# Reshaping a nanobody against a bacterial carrier domain

The target is a bacterial carrier domain-containing protein: MNTTAEALRSFVVENFLFGADTPFTDQDSLLEQGIIDSTGVLELITFLESRYQIAIADEELVPENLDSIANLTRFVTAKCGTGNRPAAQPVTAT

The binder starts as this nanobody, with both chains numbered sequentially: QVQLVESGGGSVQAGGSLRLSCAASGTVSRFLLMGWFRQAPGKEREGVAALLVGLGLTYYADSVKGRFTVSLDNAKNTVYLQMNSLKPEDTALYYCAATSVRSPELLDVSNYAYWGQGTQVTVSA

This is the structural model for those sequences.
Amino acid sequence: MNTTAEALRSFVVENFLFGADTPFTDQDSLLEQGIIDSTGVLELITFLESRYQIAIADEELVPENLDSIANLTRFVTAKCGTGNRPAAQPVTAT
Amino acid sequence: QVQLVESGGGSVQAGGSLRLSCAASGTVSRFLLMGWFRQAPGKEREGVAALLVGLGLTYYADSVKGRFTVSLDNAKNTVYLQMNSLKPEDTALYYCAATSVRSPELLDVSNYAYWGQGTQVTVSA
């Protein structure tokens, strides 16, 4: 399905693996495997805020939120579920 | 309100080691980045190392890679710079800095909002 996890996997593959077919699971650590680095985190949070219309605070930039596709999916889903994503936001119309 | 205080500077011979400390008066978890900068006499202040606070990811200037290590002790609100294999060209006033600016230029002086007063490192030949 076109899930949040699918979008996050695509972003990671395109931006940090440069399209390579490197095997990793949704549970694999992005930090320990060196898939994402310091600048990569900044690119990732820009993507998340823009794509999902959420606000991410600096103190939320922790491994529990960001260190795997599974953690990212849970984090983004929770941010959207707290009302951070307006149901009728016109950004999709433009 | 955040205050940053560096310590641990001194004089060493080339090849020696020093560890700098930067004590923060507030919680460091509120910042995106903490970093170390240095300024030699007659030169511009330059970035040495940076750390993404919550994730512990580090970034280093090419001139110090493999010799310097930045780390964070959250319990003490203290950032460290371990400097090994020191060279005379490492002689400078070393500054601790912090920012919440989200820029991929991790060692750009203009992106850092909070600064310590500096600690002197002198490396003799």

All structures and outcomes here are computed predictions, judged at the binding interface, and none has been measured.

## 1. L55R

The binder's L55, in CDR2, rests against the target's V41, L61, V62, P63 and L66. Does L55R leave predicted binding better or worse than in the starting design, our first reference?

Far worse. The model finds no convincing way to dock it, probably because burying a charge in this greasy patch is costly.

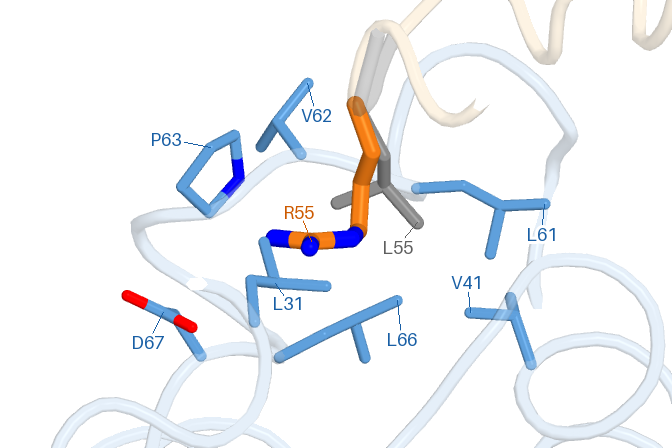
L55R, overlaid on the earlier pose near the target's V41, L61 and L66, with the old side chain gray, the new one orange and target residues blue. Each close-up shows one of several predicted models, with close polar atoms joined by dashes; a bond that most other predictions lack is treated as absent in the text.

## 2. L32I

In CDR1, L32 leans on the target's L42. Would L32I be a step backward?

Yes, predicted binding worsens. I32 keeps the target's L42 and adds L61, and the binder's L52 also reaches L42, so the contacts do not explain the decline.

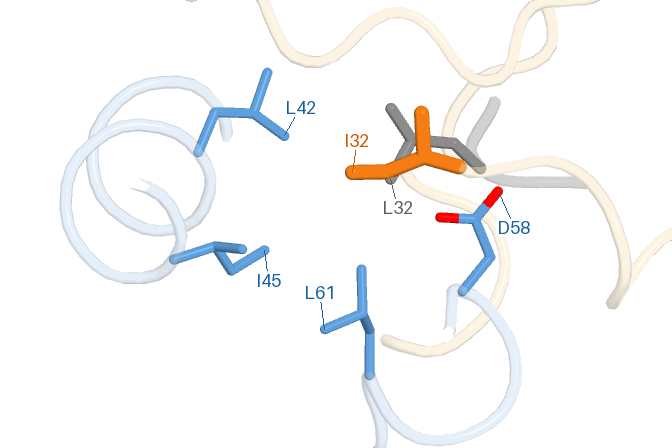
L32I beside the target's L42 and L61.

## 3. R102Y

R102, in CDR3, forms salt bridges with the target's E49 and D58, hydrogen-bonds to the I56 backbone and lies against I45. Does modelled binding survive R102Y intact?

No, it weakens sharply, leaving no reliable pose. Neutral tyrosine cannot form those salt bridges, which likely anchor the loop.

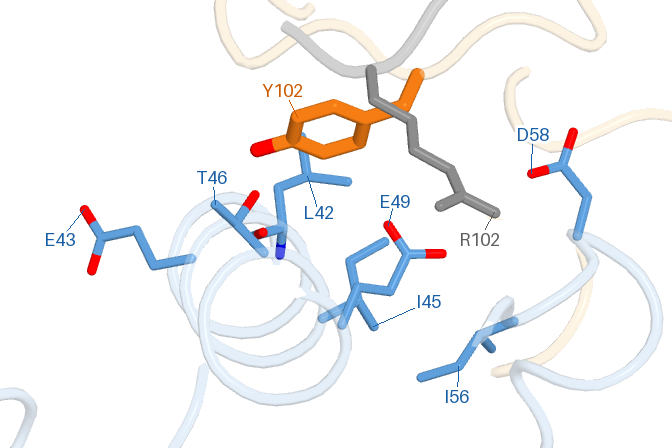
R102Y, overlaid on the earlier pose near the target's E49, I56 and D58.

## 4. F31W

The binder's F31 only grazes the target's D58. Should we expect F31W to improve, impair or maintain binding?

It likely maintains it. Tryptophan stays just as peripheral, so its larger ring seems to have little to grip.

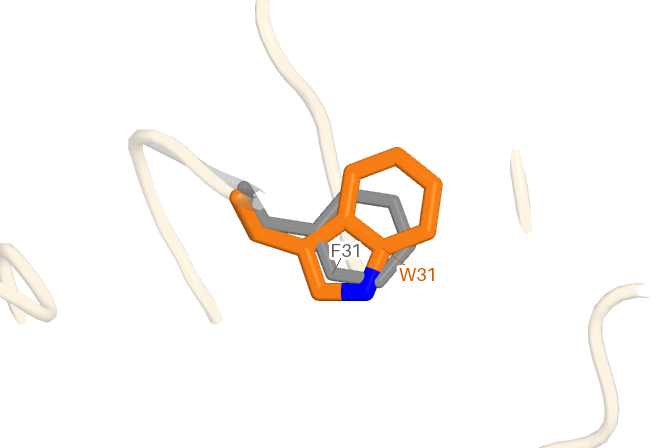
F31W, with no target residue close enough to draw.

## 5. L106Y

L106, in CDR3, sits against the target's S38 and T39. How does L106Y affect the predicted favourability of binding?

It is essentially unaffected. Tyrosine hydrogen-bonds to the target's S38 backbone and touches S38 and L42. Meanwhile the binder's R102 loses I45 and its P104 loses T39, which may cancel the gain.

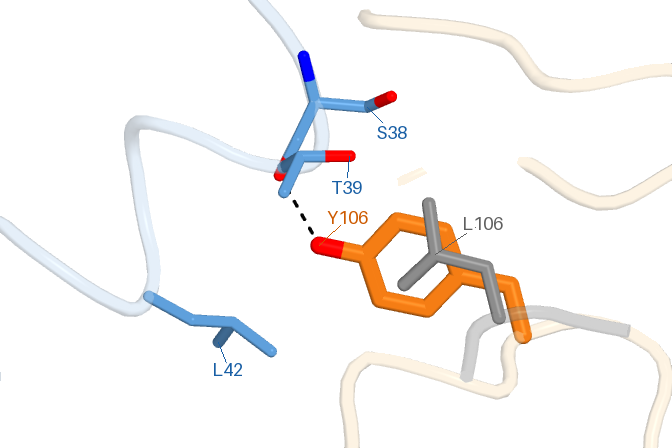
L106Y with the target's S38, T39 and L42.

## 6. L55I+Y59F+P104D+L106M

The binder's L55 covers the hydrophobic patch, Y59 brushes the target's S38, P104 touches T39, and L106 meets both. Is binding predicted to be better or worse with all four replaced?

Far worse, with no trustworthy pose. Branching at 55 or a new charge at 104 could be responsible, but the effects cannot be separated.

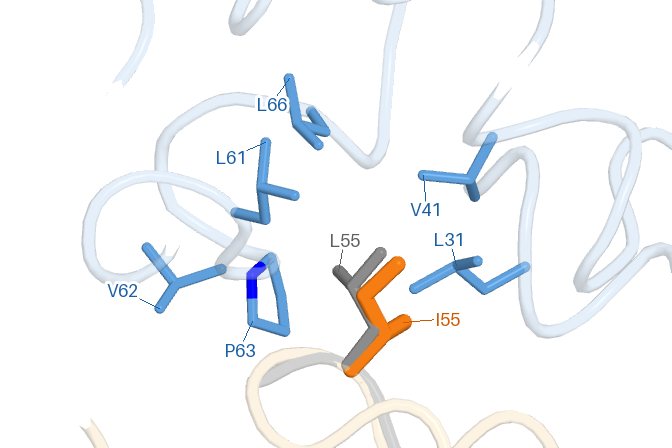
L55I, overlaid on the earlier pose near the target's V41, L61 and P63.

## 7. L32F+L57A+S100T+P104R

The binder's L32 touches the target's L42, and L57 spans L31, D37 and S38. Its S100 hydrogen-bonds to D58, and P104 meets T39. Would this candidate be a step backward?

Yes, a large one in the model. A57 retains only S38, T100 loses the hydrogen bond, and R102 leaves I45. These losses plausibly outweigh new contacts from F32 to the target's L61, R104 to L42 and E43, and L55 to L31.

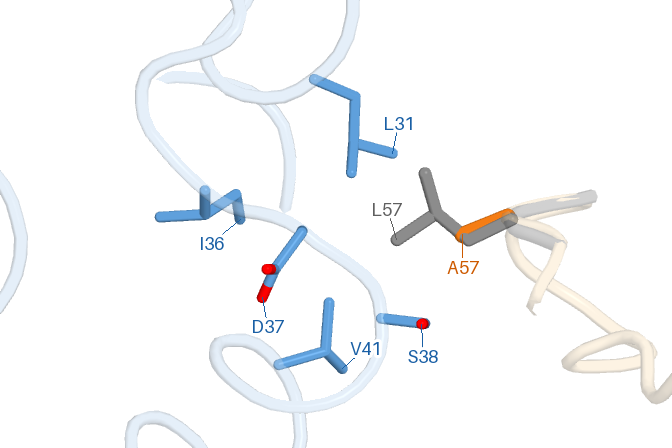
L57A near the target's L31, D37 and S38.

## 8. L55A

The reference's L55 spreads across the target's V41, L61, V62, P63 and L66. Does predicted binding survive L55A intact?

Yes, about intact. That packing disappears, as does the contact from the binder's R102 to I45, but A55 makes a backbone-to-backbone hydrogen bond with the target's L61, which may compensate. The patch apparently tolerates a small side chain far better than a charged one.

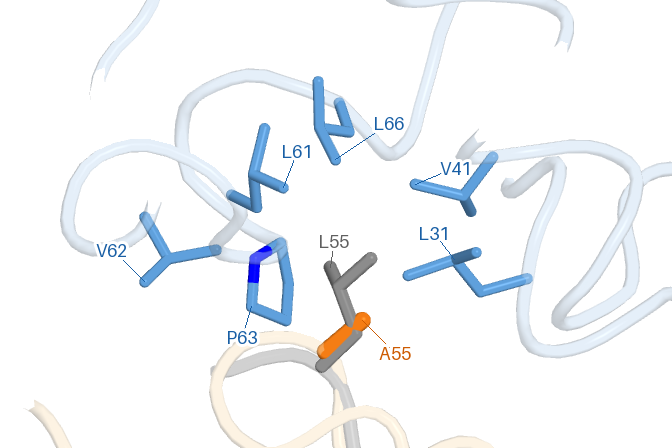
L55A facing the target's V41, L61 and P63.

## 9. G54I

The binder's G54 skims the target's L61, V62 and P63. Is G54I expected to improve, impair or maintain binding?

It likely impairs it. I54 presses on the target's E59 and L61, and P104 gains E43, but the binder's L32 loses L42 and S100 loses its bond to D58. The added bulk may shift the nanobody out of position.

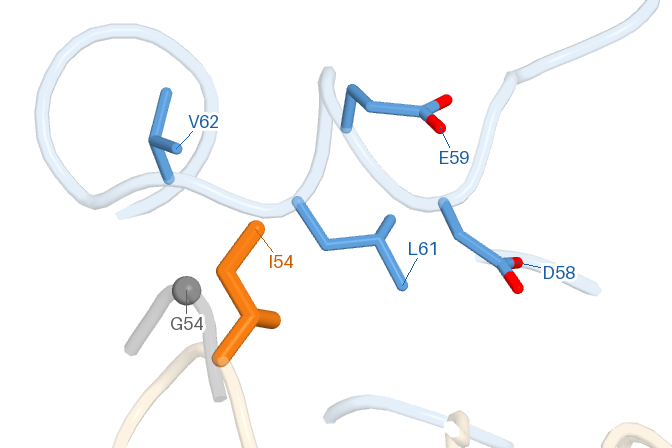
G54I beside the target's E59 and L61.

## 10. R30S

R30, in CDR1, makes only glancing contact with the target's D58. What does R30S do to the computed favourability of binding?

Very little. Serine makes no lasting contact, suggesting that arginine contributes little here despite the nearby acid.

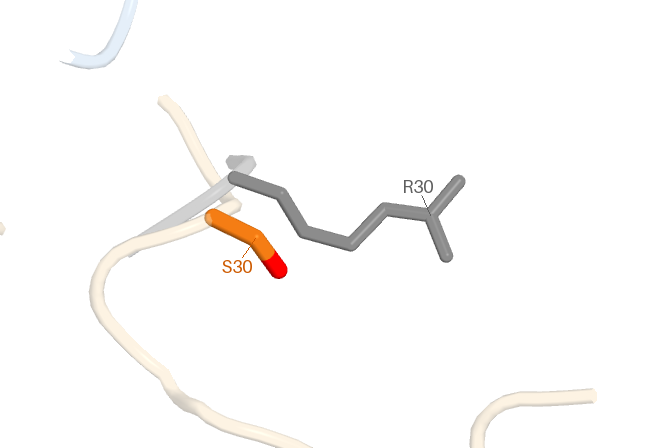
R30S, with no target residue within drawing range.

## 11. L52S+L57M+S100I+S103V

The binder's L52 rests on the target's S38 and V41, and L57 on L31, D37 and S38. Its S100 bonds to D58, while S103 grazes L42. Is this candidate predicted to bind better or worse than the reference?

Far worse, and no dependable pose emerges. Losing a hydrophobic side chain at 52 and a hydroxyl at 100 are both plausible causes, though neither is isolated.

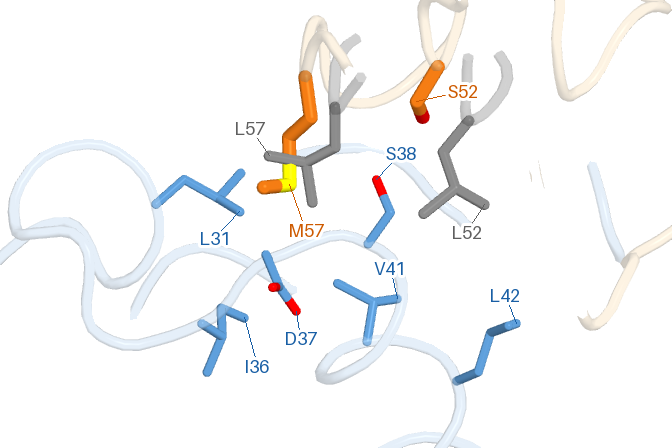
L57M and L52S near the target's L31, D37, S38 and V41.

## 12. L55M

The binder's L55 still occupies the patch running from the target's V41 to L66. Would L55M be a step backward?

No, a predicted step forward, and it becomes the reference. Methionine keeps leucine's contacts and reaches the target's L31, although the binder's T58 loses its backbone hydrogen bond to S38. A flexible, unbranched, nonpolar chain probably follows this surface more closely.

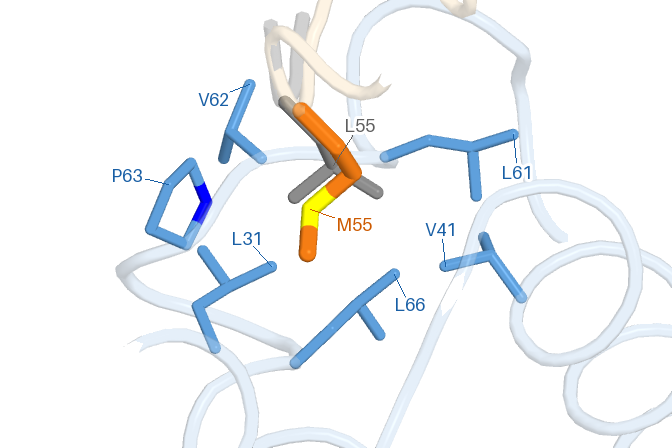
L55M among the target's L31, V41, L61 and L66.

## 13. R30H+L32F+T58G+L106Y

In the new reference, R30 grazes the target's E59, L32 touches L42 and D58, T58 brushes S38, and L106 meets S38 and T39. Does modelled binding survive these substitutions?

Yes, and it improves, so all four carry forward. H30 hydrogen-bonds to the target's E59. F32 covers L42 and L61 and bonds through its backbone to D58. Y106 bonds to the S38 backbone and lies across S38, T39 and L42, while G58 stays marginal.

Elsewhere, the binder's S29 gains a backbone bond with the target's E59, Y59 reaches T39, and P104 reaches L42. The broader interface probably helps, but no single substitution can claim the credit.

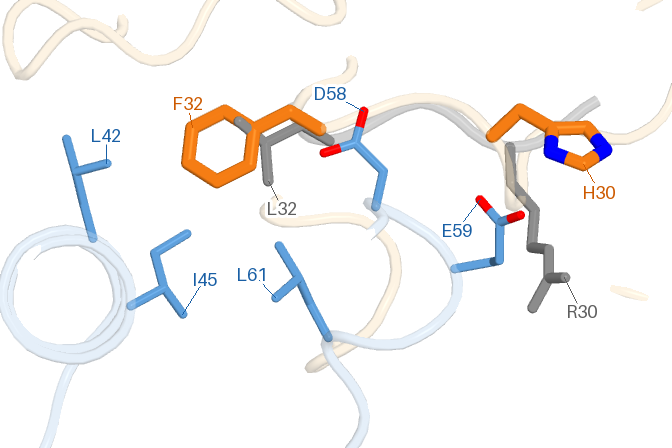
L32F and R30H near the target's L42, D58, E59 and L61.

## 14. V53P

The binder's V53, in CDR2, has no persistent contact with the target. Should V53P improve, impair or maintain predicted binding?

It likely improves it, making this the reference. Proline also stays clear of the target, but the binder's H30 now rests against E59 and L52 against S38, while S29 loses its backbone bond. Proline may help indirectly by stiffening the loop in a useful shape.

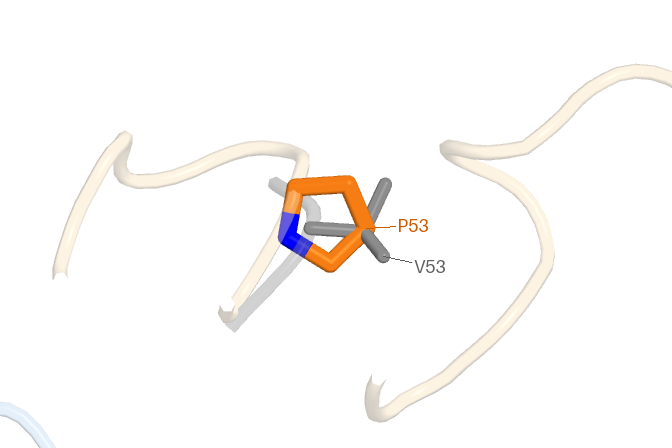
V53P, with no target residue near enough to show.

## 15. H30R+M55L+G58T+Y106L

The binder's H30 touches the target's E59, M55 fills the hydrophobic patch, G58 skims S38, and Y106 bonds to the S38 backbone. How does restoring their starting residues affect the predicted favourability of binding?

It goes down. T58 regains its bond to the target's S38, but R30 only grazes E59, L55 misses L31, L106 lacks the hydrogen bond and L42 contact, and R102 loses I45. The replaced residues seem to matter as a group.

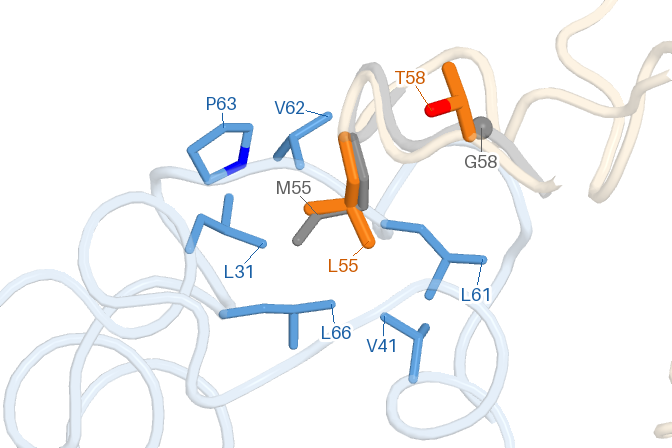
M55L and G58T, shown with the target's L31, V41 and L61.

## 16. F31M+G54Y+G58S+Y106F

The binder's F31, G54 and G58 lightly touch the target around D58, L61 and S38 respectively, while Y106 bonds to S38 and covers T39 and L42. Is this candidate's predicted binding better or worse?

Far worse. The first three positions remain marginal, and F106, lacking a hydroxyl, loses the hydrogen bond along with L42. The binder's M55 also leaves V41 and its Y59 leaves T39. The missing hydroxyl and bulk at 54 are both suspects.

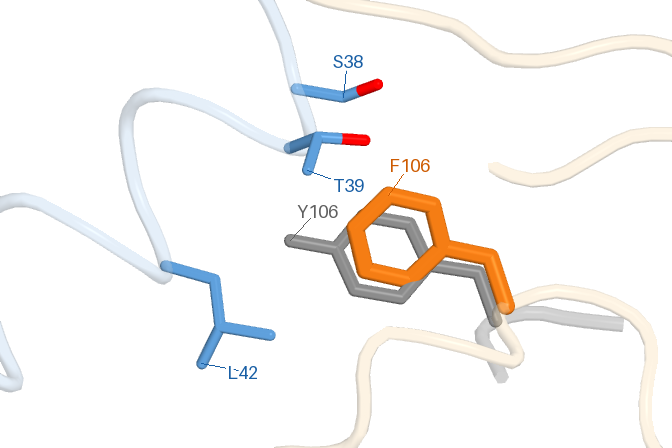
Y106F with the target's S38, T39 and L42.

## 17. S29F+G54V+L57F+Y59D

The binder's S29 brushes the target's D58 and E59, and G54 skims L61 through P63. Its L57 spans L31, D37 and S38, and Y59 rests on T39. Would this set be a step backward?

Yes, predicted binding worsens greatly, with no credible pose. Crowding at 54 would fit the earlier candidates, though a new acid facing this acidic target could also hurt.

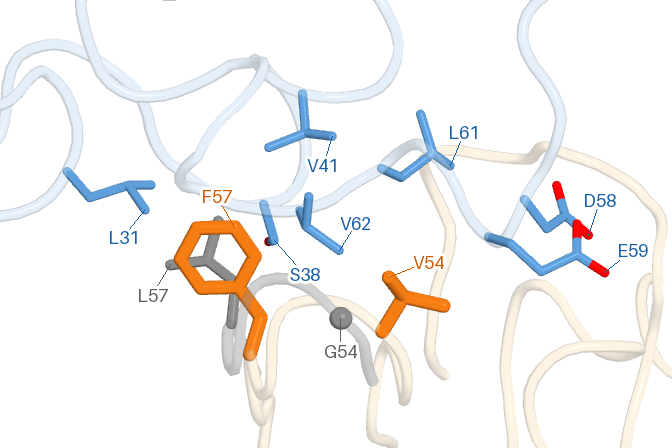
L57F and G54V, shown with the target's L31, S38, E59 and L61.

## 18. F32H

The binder's F32 lies against the target's L42 and L61, with a backbone bond to D58. Does computed binding survive F32H intact?

No, it weakens. Histidine touches and hydrogen-bonds to the target's D58 but leaves both leucines, and the binder's S100 loses its own bond to D58. The polar ring seems to give up hydrophobic contact merely to compete with a neighbour.

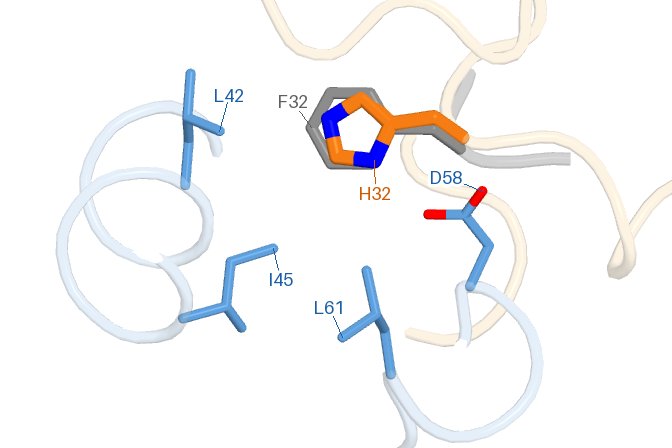
F32H near the target's L42, D58 and L61.

## 19. S29T+F31Y+M55L+Y59R

The binder's S29 and F31 hover near the target's D58, M55 reaches across the patch to L31, and Y59 touches T39. Are these substitutions expected to improve, impair or maintain binding?

They likely impair it. T29 and Y31 stay peripheral, and R59 hydrogen-bonds to the target's T39. However, L55 misses L31, and the binder's R102 and Y106 lose L42 and T39 respectively. Thinner packing is a plausible cause.

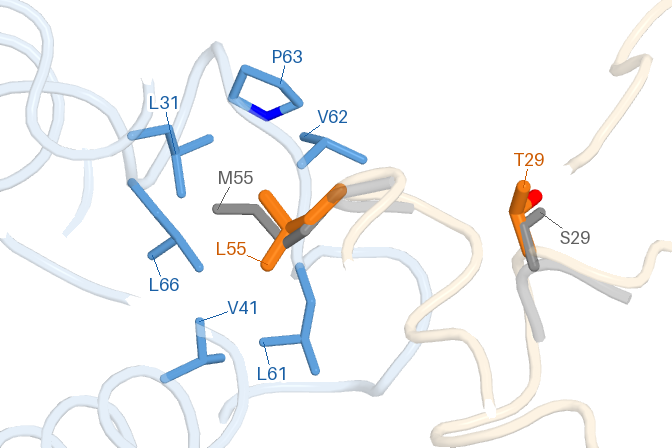
M55L and S29T, shown with the target's L31, V41 and L61.

## What this target wants

The best design is candidate 14, which carries R30H+L32F+V53P+L55M+T58G+L106Y and is predicted to bind far better than the start, with a confidently modelled interface.

Its sequence is: QVQLVESGGGSVQAGGSLRLSCAASGTVSHFFLMGWFRQAPGKEREGVAALLPGMGLGYYADSVKGRFTVSLDNAKNTVYLQMNSLKPEDTALYYCAATSVRSPEYLDVSNYAYWGQGTQVTVSA

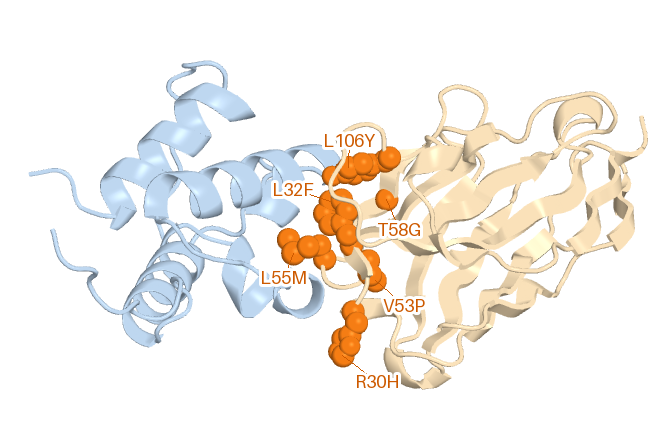
The final complex, with the target pale blue, the binder pale orange and side chains changed from the start as orange spheres.

The predictions favor nonpolar side chains over the target's hydrophobic surface. Methionine at binder position 55 does best on the patch of L31, V41, L61, V62, P63 and L66, flanked by leucines at 52 and 57. At 32, phenylalanine bridges the target's L42 and L61 and outperforms histidine.

Around that core, they favor specific polar partners: the binder's R102 for the target's E49 and D58, and S100 for D58. H30 meets the target's E59 and Y106 bonds to the S38 backbone, though their benefit appears only in combination. The binder's Y59 and P104 add packing on T39 and L42, and proline at 53 helps without touching the target.

The models argue against arginine at binder position 55, bulk in place of G54, isoleucine or histidine at 32, and giving up the charge at 102. They also suggest that a new contact is worth little if it displaces established ones.